User: The target is the 2'-5' RNA ligase from Frondihabitans sp. PAMC 28766.

Target sequence: MDEGRLLTVNATPEEVPAVVSRDLWPVHVTILGNFRVEGALEDVVADYVASLAKHTEAFTMRLGPRAQFGSDLTIPVLLAEHSMFHEMHELLSGEVTRLPGFDACEPSHWASGYRPHATLGSAVDIDDKDMLAIKWLTLASLTGNRAQRLRSIELL

Starting minibinder sequence: MDLEEIFAELEEAKDKNPEEFYDALLKILRELFDFVPENGDPDDKETKRLYRRIFFIELELRRQGRSPDGREVFDAVKDIIKEVEKKLKRR

Here is the predicted structure of the unmutated complex.
């Protein structure tokens, strides 16, 4: 059984670069936190993401309020509570968690623990009450400090 | 649950009102999601194709909602049950 790459699924306003340092991620809302499946099934995950994107209309939502995440409450985020994020998470996680080899790095943040948010960072100047347009879904693999775009699909 | 039971559930769905029909088809698709990974080889191209098709059918069902026009999804569910039976049948 070949262990797959570390994967994540993100919603973004623009297509993310093909390769980017994780320190320089564009603004995004995570749909599926870091996880693995068997390597043979990574293309199935990519096809799930593409199919969902082709059935989902682009939307705009208001960020906020501010919150702090992490065990020491030191990670500043903007909450992104919108029903579409919860629907996308529910649809994808419902299928991805049933694939052979599935393993989530932070399982308590899946399903009922899912809290959509945008992480505040130096590369993007966003704040409470800003509007964020969600136009893309991206599946990426993570290796060290590097993110590689595996599939990116514009929403309807 | 075995495939004969799933097929019987599909046949019973024919006579349901639109809301019950939608719920029945969703239940059937979820049963197929459990059946395929339990019975198929994850490295097999046909097994992976079944994973993709079942997900696509669920997306189409959700797009159509509880509308009376759900007949196309019914035929797709019927076809995928038959294909699963042919490709993954066990005694």
């Amino acid at each position: 059984m070949d262990e797959g790459r570390l994967l994540t699924v993100n919603a973004t306003p623009e297509e993310v670069p093909a390769v980017v340092s994780r320190d320089l991620w564009p603004v995004h809302v995570t749909i599926l936190g870091n996880f693995r499946v068997e390597g043979a099934l990574e293309d199935v995950v990519a096809d799930y993401v593409a199919s969902l994107a082709k059935h989902t209309e682009a939307f705009t939502m208001r960020l906020g309020p501010r919150a702090q995440f992490g065990s020491d409450l030191t990670i500043p985020v903007l909450l992104a509570e919108h029903s579409m994020f919860h629907e996308m998470h529910e649809l994808l996680s419902g299928e991805v968690t049933r694939l052979p080899g599935f393993d989530a790095c932070e399982p308590s943040h899946w399903a009922s623990g899912y809290r959509p948010h945008a992480t505040l960072g130096s590369a993007v100047d966003i704040d409470d009450k800003d509007m964020l347009a969600i136009k893309w879904l991206t599946l990426a693999s993570l290796t060290g400090n590097r993110a590689q775009r595996l599939r990116s699909i514009e929403l309807l | 649950m075995d495939l004969e039971e799933i097929f019987a559930e599909l046949e019973e769905a024919k006579d349901k009102n639109p809301e019950e029909f939608y719920d029945a088809l969703l239940k059937i698709l979820r049963e197929l999601f459990d059946f395929v990974p339990e019975n198929g080889d994850p490295d097999d191209k046909e097994t992976k194709r079944l994973y993709r098709r079942i997900f696509f059918i669920e997306l189409e069902l959700r797009r159509q909602g509880r509308s009376p026009d759900g007949r196309e999804v019914f035929d797709a569910v019927k076809d995928i049950i038959k294909e699963v039976e042919k490709k993954l049948k066990r005694r």

Nothing here is measured in a lab: the structures and the effect of each mutation are computed predictions.

Does p.Pro37Ala, in the binder's second helix, weaken its hold on the target?

Model: No, the predicted hold becomes much firmer. Pro37 only grazes the target's Arg98, whereas alanine rests against the target's Pro100. The binder's Phe33 also gains contact with the target's Arg98 and Leu99, and the binder's Asp43 no longer sits near the like-charged target Glu38. Proline lacks a backbone NH and often strains helices, so replacing it may let this region settle better. This mutant becomes the baseline.

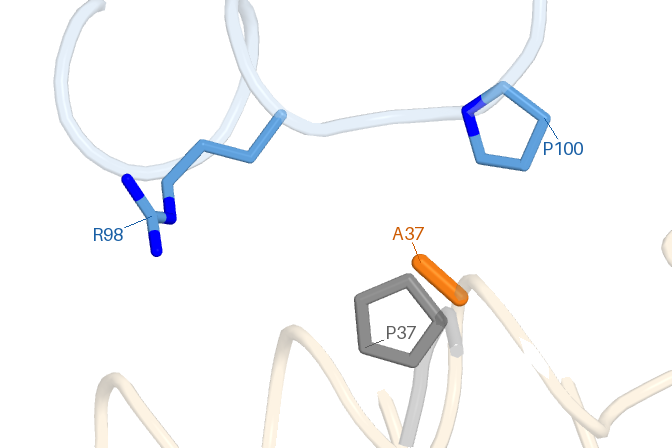
The p.Pro37Ala site with target Arg98 and Pro100, showing the old side chain in gray, the new one in orange and target residues in blue. In every panel, a dashed line is a polar contact in that particular model; a bond that most other predictions lack is treated as absent in the text.

User: Is binding better after p.Arg30Ala, in the same helix, or not?

Model: It is predicted to be worse. Arg30 lies against the target's Arg98, despite their shared positive charge. Alanine leaves a hydrogen bond from the binder's backbone to Arg98 but gives up the side-chain packing, which seems to be worth more than relief from the repulsion. Arg30 stays.

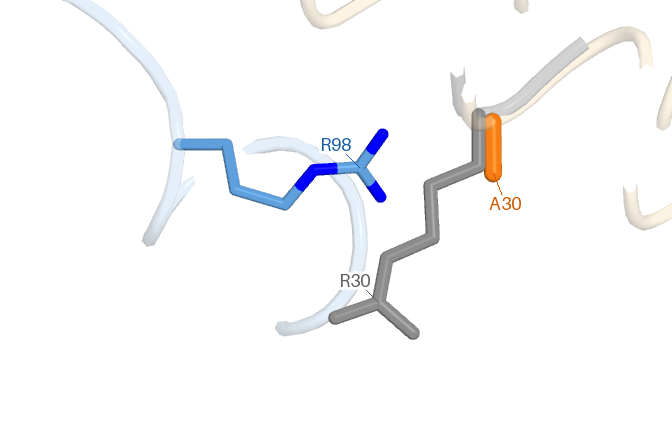
Close-up of p.Arg30Ala beside target Arg98.

User: Would p.Lys48Glu, in the third helix, bind better or worse than the baseline?

Model: Far worse, by prediction. Lys48 forms a salt bridge with the target's Asp43, hydrogen bonds to the backbone of its Ala40 and lies against its Val44. With glutamate, no reliable bound arrangement emerges. A negative charge facing Asp43, with no way to donate that hydrogen bond, is a likely cause.

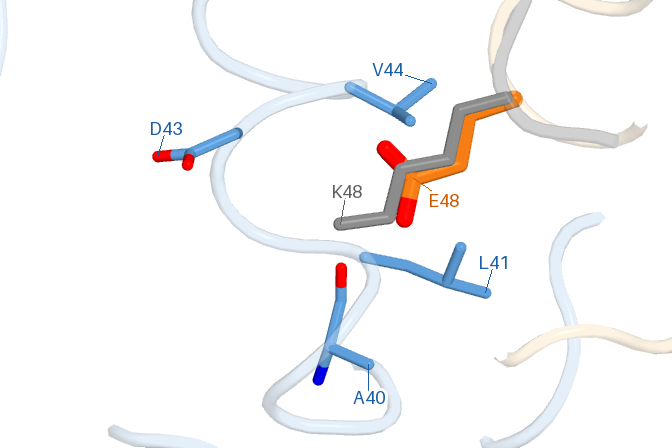
The p.Lys48Glu site with target Ala40, Leu41, Asp43 and Val44.

User: Does p.Lys48Arg loosen the hold?

Model: Yes, the modelled hold drops sharply. Arginine lies against the target's Leu41 and Val44 but makes neither of lysine's polar contacts, and the binder's Arg52 loses its own salt bridge to the target's Asp43. Positive charge alone is evidently not enough, and the site may need lysine's compact tip. Lys48 is retained.

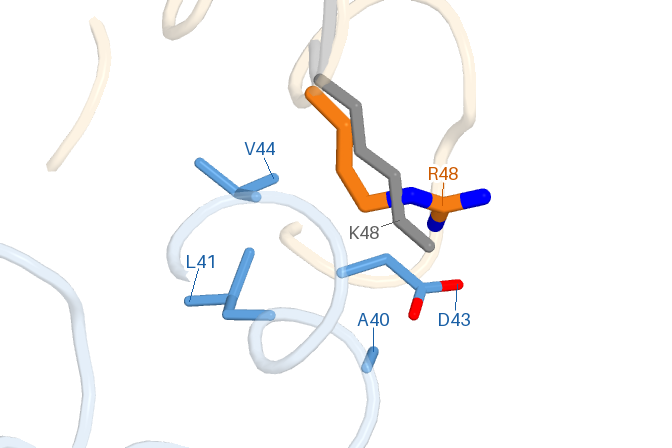
Close-up of p.Lys48Arg near target Ala40, Leu41, Asp43 and Val44.

User: Does binding improve with p.Arg30Gln, or not?

Model: No, it is predicted to be much worse. Glutamine only brushes the target's Arg98, where arginine packs against it. As with alanine, lost packing may be the cost, although the contacts do not explain why glutamine suffers the larger drop.

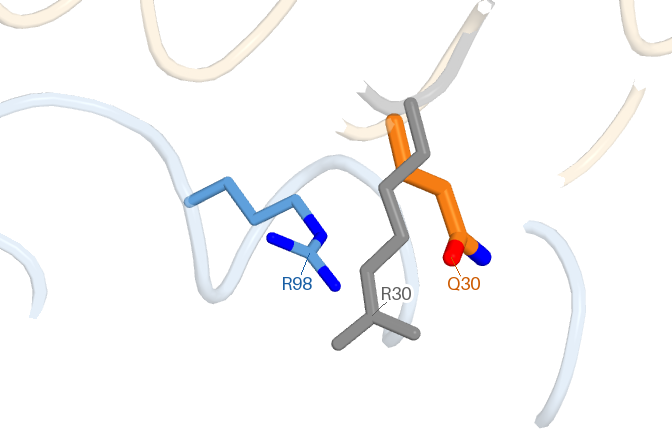
The p.Arg30Gln site next to target Arg98.

User: Would p.Arg30Trp bind better or worse than the baseline?

Model: Neither, as it is predicted to be about the same. Tryptophan keeps the packing against the target's Arg98 without the like charge. Elsewhere, the binder's Phe55 picks up the target's Leu91 and Leu92, while the binder's Leu59 loses the target's Leu52. Together, the mutants at position 30 suggest that a large side chain covering Arg98 matters more than charge. The baseline keeps arginine.

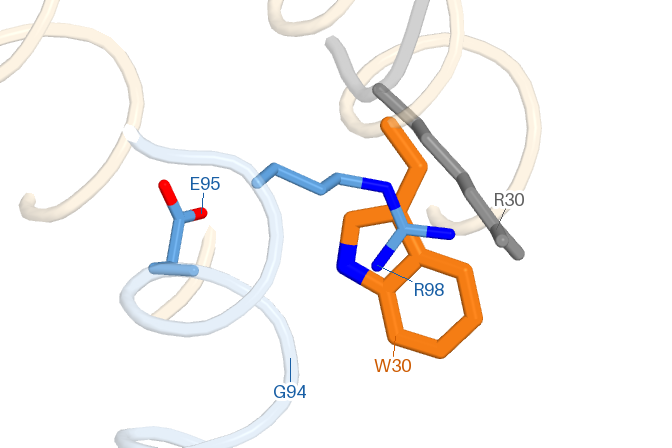
Close-up of p.Arg30Trp with target Gly94, Glu95 and Arg98.

User: Does p.Phe55Leu, in the third helix, reduce the binder's grip?

Model: Yes, the predicted grip is greatly reduced. The Phe55 ring sits against the target's Tyr48, Ser51 and Glu95, spanning two helices, and the leucine mutant has no dependable docked position. Leucine is also hydrophobic, but it is smaller and not flat, so it probably cannot fill the same space.

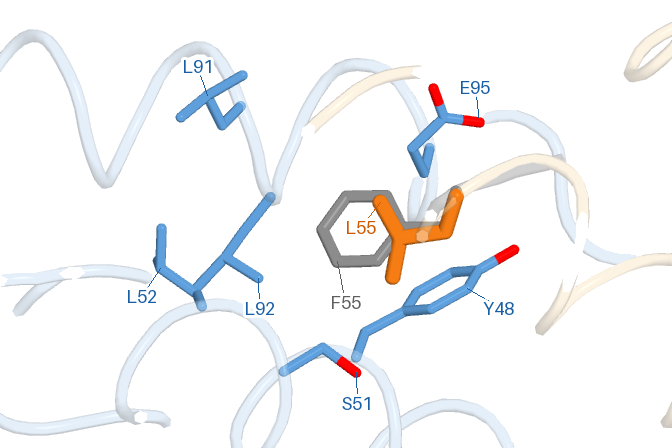
The p.Phe55Leu site among target Tyr48, Ser51, Leu52, Leu91, Leu92 and Glu95.

User: Is binding better after p.Phe55Trp, or not?

Model: It is far worse in the prediction. Tryptophan still touches the target's Tyr48 and Glu95, reaches Leu91 and Leu92, and hydrogen bonds to the Tyr48 backbone. However, it loses the target's Ser51, and the binder's Leu59 comes away from the target's Leu91. Since both a smaller and a larger side chain fare badly, the site appears closely fitted to phenylalanine, which stays.

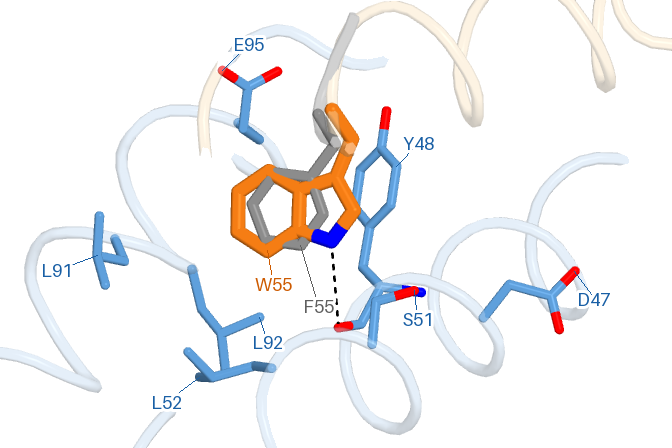
Close-up of p.Phe55Trp with target Asp47, Tyr48, Ser51, Leu52, Leu91, Leu92 and Glu95.

User: One helical turn along, would p.Leu59Lys bind better or worse than the baseline?

Model: Predicted binding is much worse. Leu59 nestles among the target's Ser51, Leu52, His55 and Leu91, and with lysine the binder finds no convincing placement. This largely nonpolar patch presumably cannot make up for stripping water from a charged group. Leucine remains.

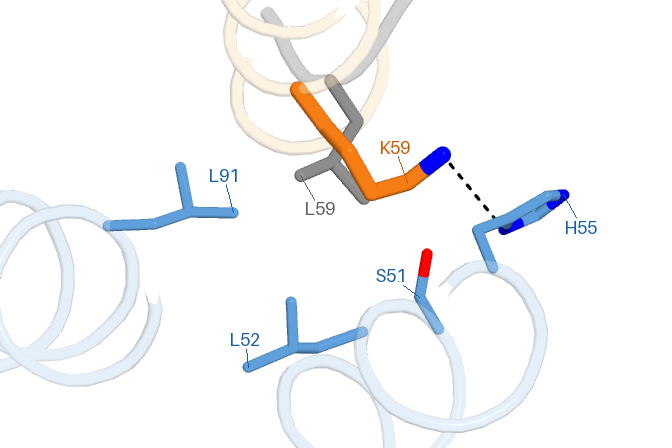
The p.Leu59Lys site with target Ser51, Leu52, His55 and Leu91.

User: Does p.Phe56Asn, also in the third helix, weaken the hold?

Model: No, the computed hold becomes firmer. In the baseline, Phe56 has no consistent contact with the target, whereas asparagine hydrogen bonds to the target's Ser51. A small amide that can pair with the serine hydroxyl seems more useful here than an idle ring. This mutant, which also carries Ala37, is the new baseline.

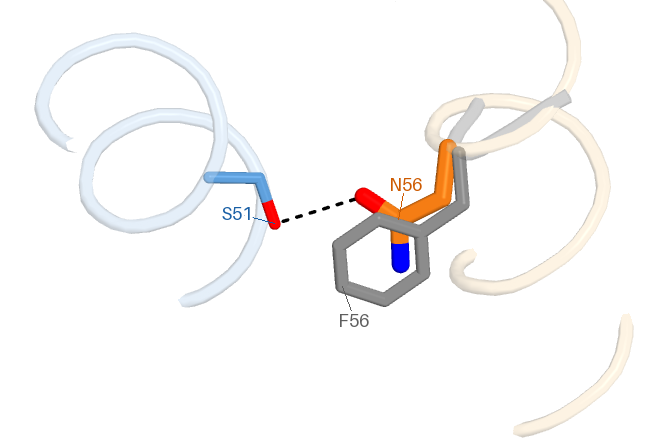
Close-up of p.Phe56Asn beside target Ser51.

User: Is binding any better with p.Asp34Glu, in the second helix?

Model: No, it is expected to be far worse. Asp34 forms a salt bridge with the target's Arg98. Glutamate still touches that arginine, but the bridge is gone. The charge is unchanged, so the extra methylene probably puts the carboxylate out of position. Asp34 is kept.

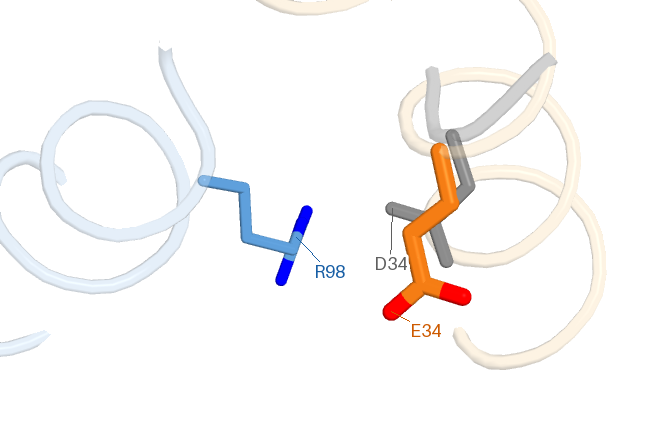
The p.Asp34Glu site next to target Arg98.

User: Would p.Tyr51Asn, in the third helix, bind better or worse than the baseline?

Model: Much worse, according to the prediction. Tyr51 lies against the target's Leu41, Val44 and Leu99, and its backbone hydrogen bonds to the target's Tyr48. The asparagine mutant yields no trustworthy complex, probably because a short polar side chain cannot cover that hydrophobic cluster.

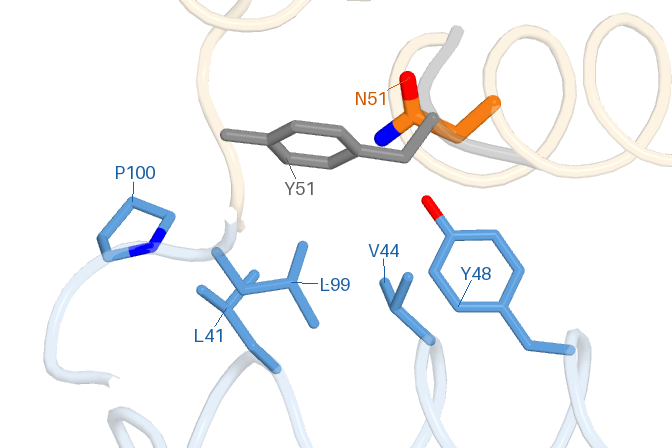
Close-up of p.Tyr51Asn with target Leu41, Val44, Tyr48, Leu99 and Pro100.

User: Does p.Tyr51Glu reduce the hold?

Model: Yes, the predicted loss is large, and again the binding position is uncertain. Glutamate is longer than asparagine, but it lacks tyrosine's broad ring and would bring a charge to the target's nonpolar Leu41, Val44 and Leu99.

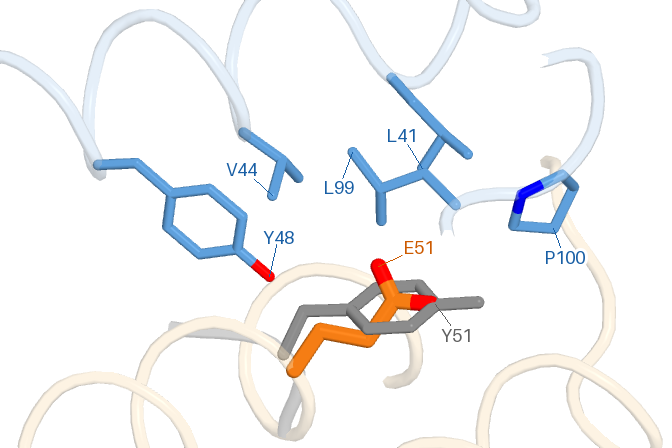
The p.Tyr51Glu mutant laid onto the earlier design's pose, with target Leu41, Val44, Tyr48, Leu99 and Pro100.

User: Is binding better after p.Tyr51Asp, or not?

Model: Here too it is predicted to be far worse, with no well-defined complex. Aspartate is both short and charged. Because neutral asparagine also fares badly, the shared problem is probably the loss of the ring's hydrophobic packing. Tyr51 stays.

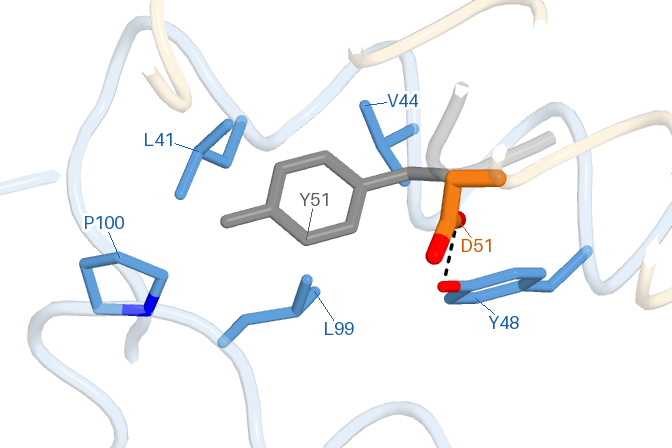
Close-up of p.Tyr51Asp near target Leu41, Val44, Tyr48, Leu99 and Pro100.

User: Would p.Asp43Glu, in the binder's loop between the second and third helices, bind better or worse?

Model: Neither, with predicted binding about level with the baseline. The binder's Asp43 just skims the target's Ala40, and the longer glutamate rests against it. That modest contact makes no charge pair and apparently adds little, so the mutation is not carried forward.

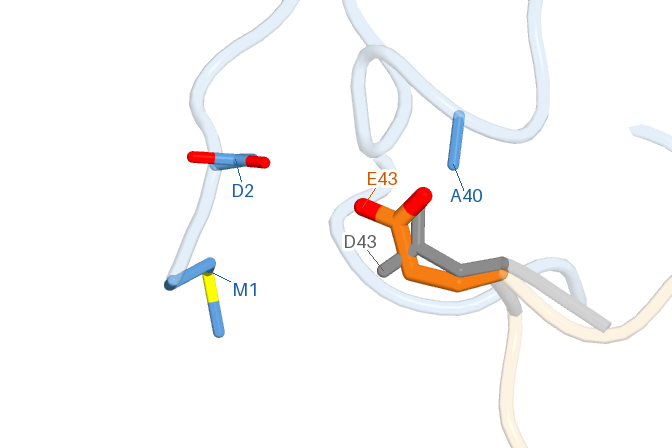
The p.Asp43Glu site with target Met1, Asp2 and Ala40.

User: Does p.Glu58Asn, in the third helix, loosen the hold?

Model: No, the modelled hold is essentially unaffected. Glu58 sits near the target's like-charged Glu95. Asparagine turns that into a hydrogen bond, and the binder's Phe55 gains contact with the target's Leu92. Both changes look favorable, so the contacts do not explain the lack of benefit. The baseline keeps Glu58.

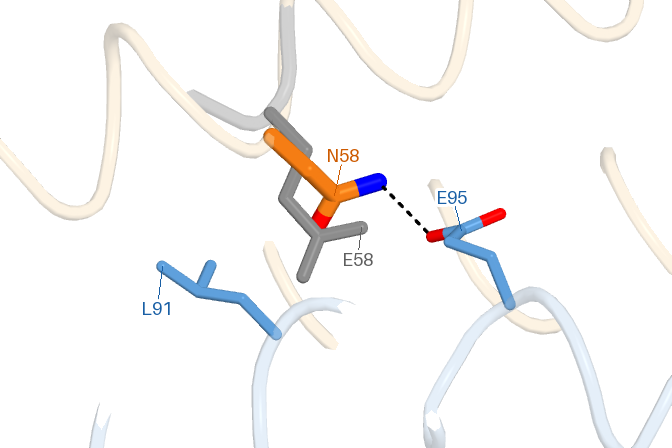
Close-up of p.Glu58Asn with target Leu91 and Glu95.

User: Is binding better after p.Phe33Thr, in the second helix, or not?

Model: Yes, it is predicted to be better. Phe33 lies against the target's Glu95, Arg98 and Leu99. Threonine gives up Leu99 but keeps the other two, and hydrogen bonds to Glu95. The binder's Arg30 also gains a salt bridge to the target's Glu90 and a hydrogen bond to its backbone, while the binder's Tyr51 trades its hydrogen bond with the target's Tyr48 for packing. A small hydroxyl-bearing side chain may suit these charged neighbors and let nearby residues adjust. This mutant becomes the baseline.

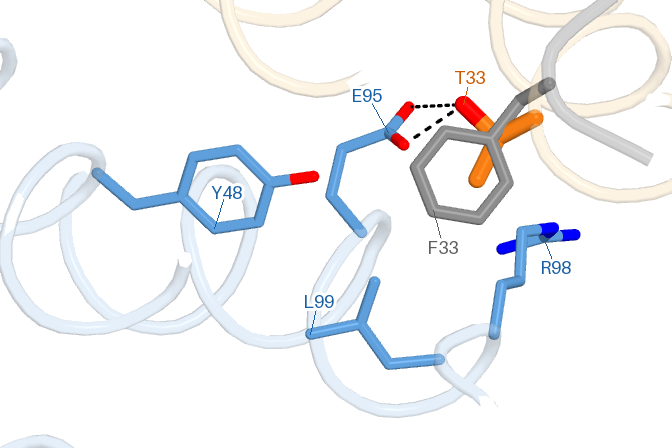
The p.Phe33Thr site with target Tyr48, Glu95, Arg98 and Leu99.

User: Which design is best overall?

Model: The one combining p.Pro37Ala, p.Phe56Asn and p.Phe33Thr. It is predicted to bind far better than the starting design, and its interface is modelled with confidence.

Final sequence: MDLEEIFAELEEAKDKNPEEFYDALLKILRELTDFVAENGDPDDKETKRLYRRIFNIELELRRQGRSPDGREVFDAVKDIIKEVEKKLKRR

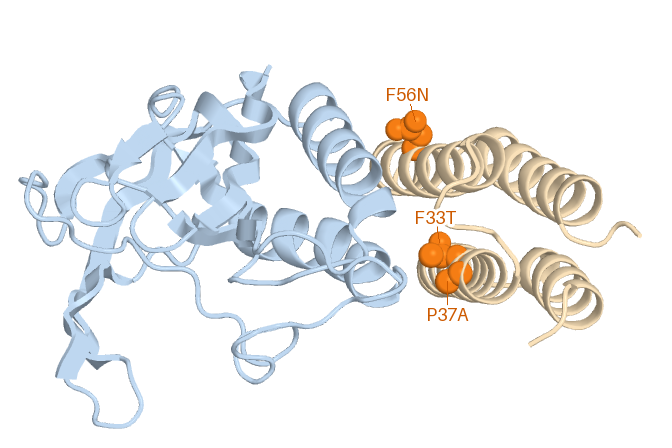
The whole final complex, with the target in pale blue, the binder in pale orange and side chains that differ from the start as orange spheres.

User: What does this target want from a binder?

Model: The predictions favor a well-fitted hydrophobic center on the binder's third helix. Tyr51 covers the target's Leu41, Val44, Tyr48 and Leu99, Phe55 fits between the helices bearing the target's Tyr48 and Leu91, and Leu59 meets the target's Leu52 and His55.

Around that center, they favor polar side chains with the right reach: Lys48 for the target's Asp43 and Ala40 backbone, Asp34 for its Arg98, Asn56 for its Ser51 and Thr33 for its Glu95. The binder's Arg52 and Arg62 add salt bridges to the target's Asp43, Asp47 and Glu87, though neither is tested by mutation. Binder position 37 does better with alanine than proline. Position 30 wants a large side chain against the target's Arg98, and in the final design arginine there also reaches the target's Glu90. Positions 43 and 58 tolerate the one change tried at each.

The predictions argue against small polar or charged residues at binder position 51, lysine at 59, resizing Phe55, shortening Arg30 and reversing the charge of Lys48. They also disfavor the seemingly conservative swaps p.Lys48Arg and p.Asp34Glu, which keep the charge but lose the salt bridge.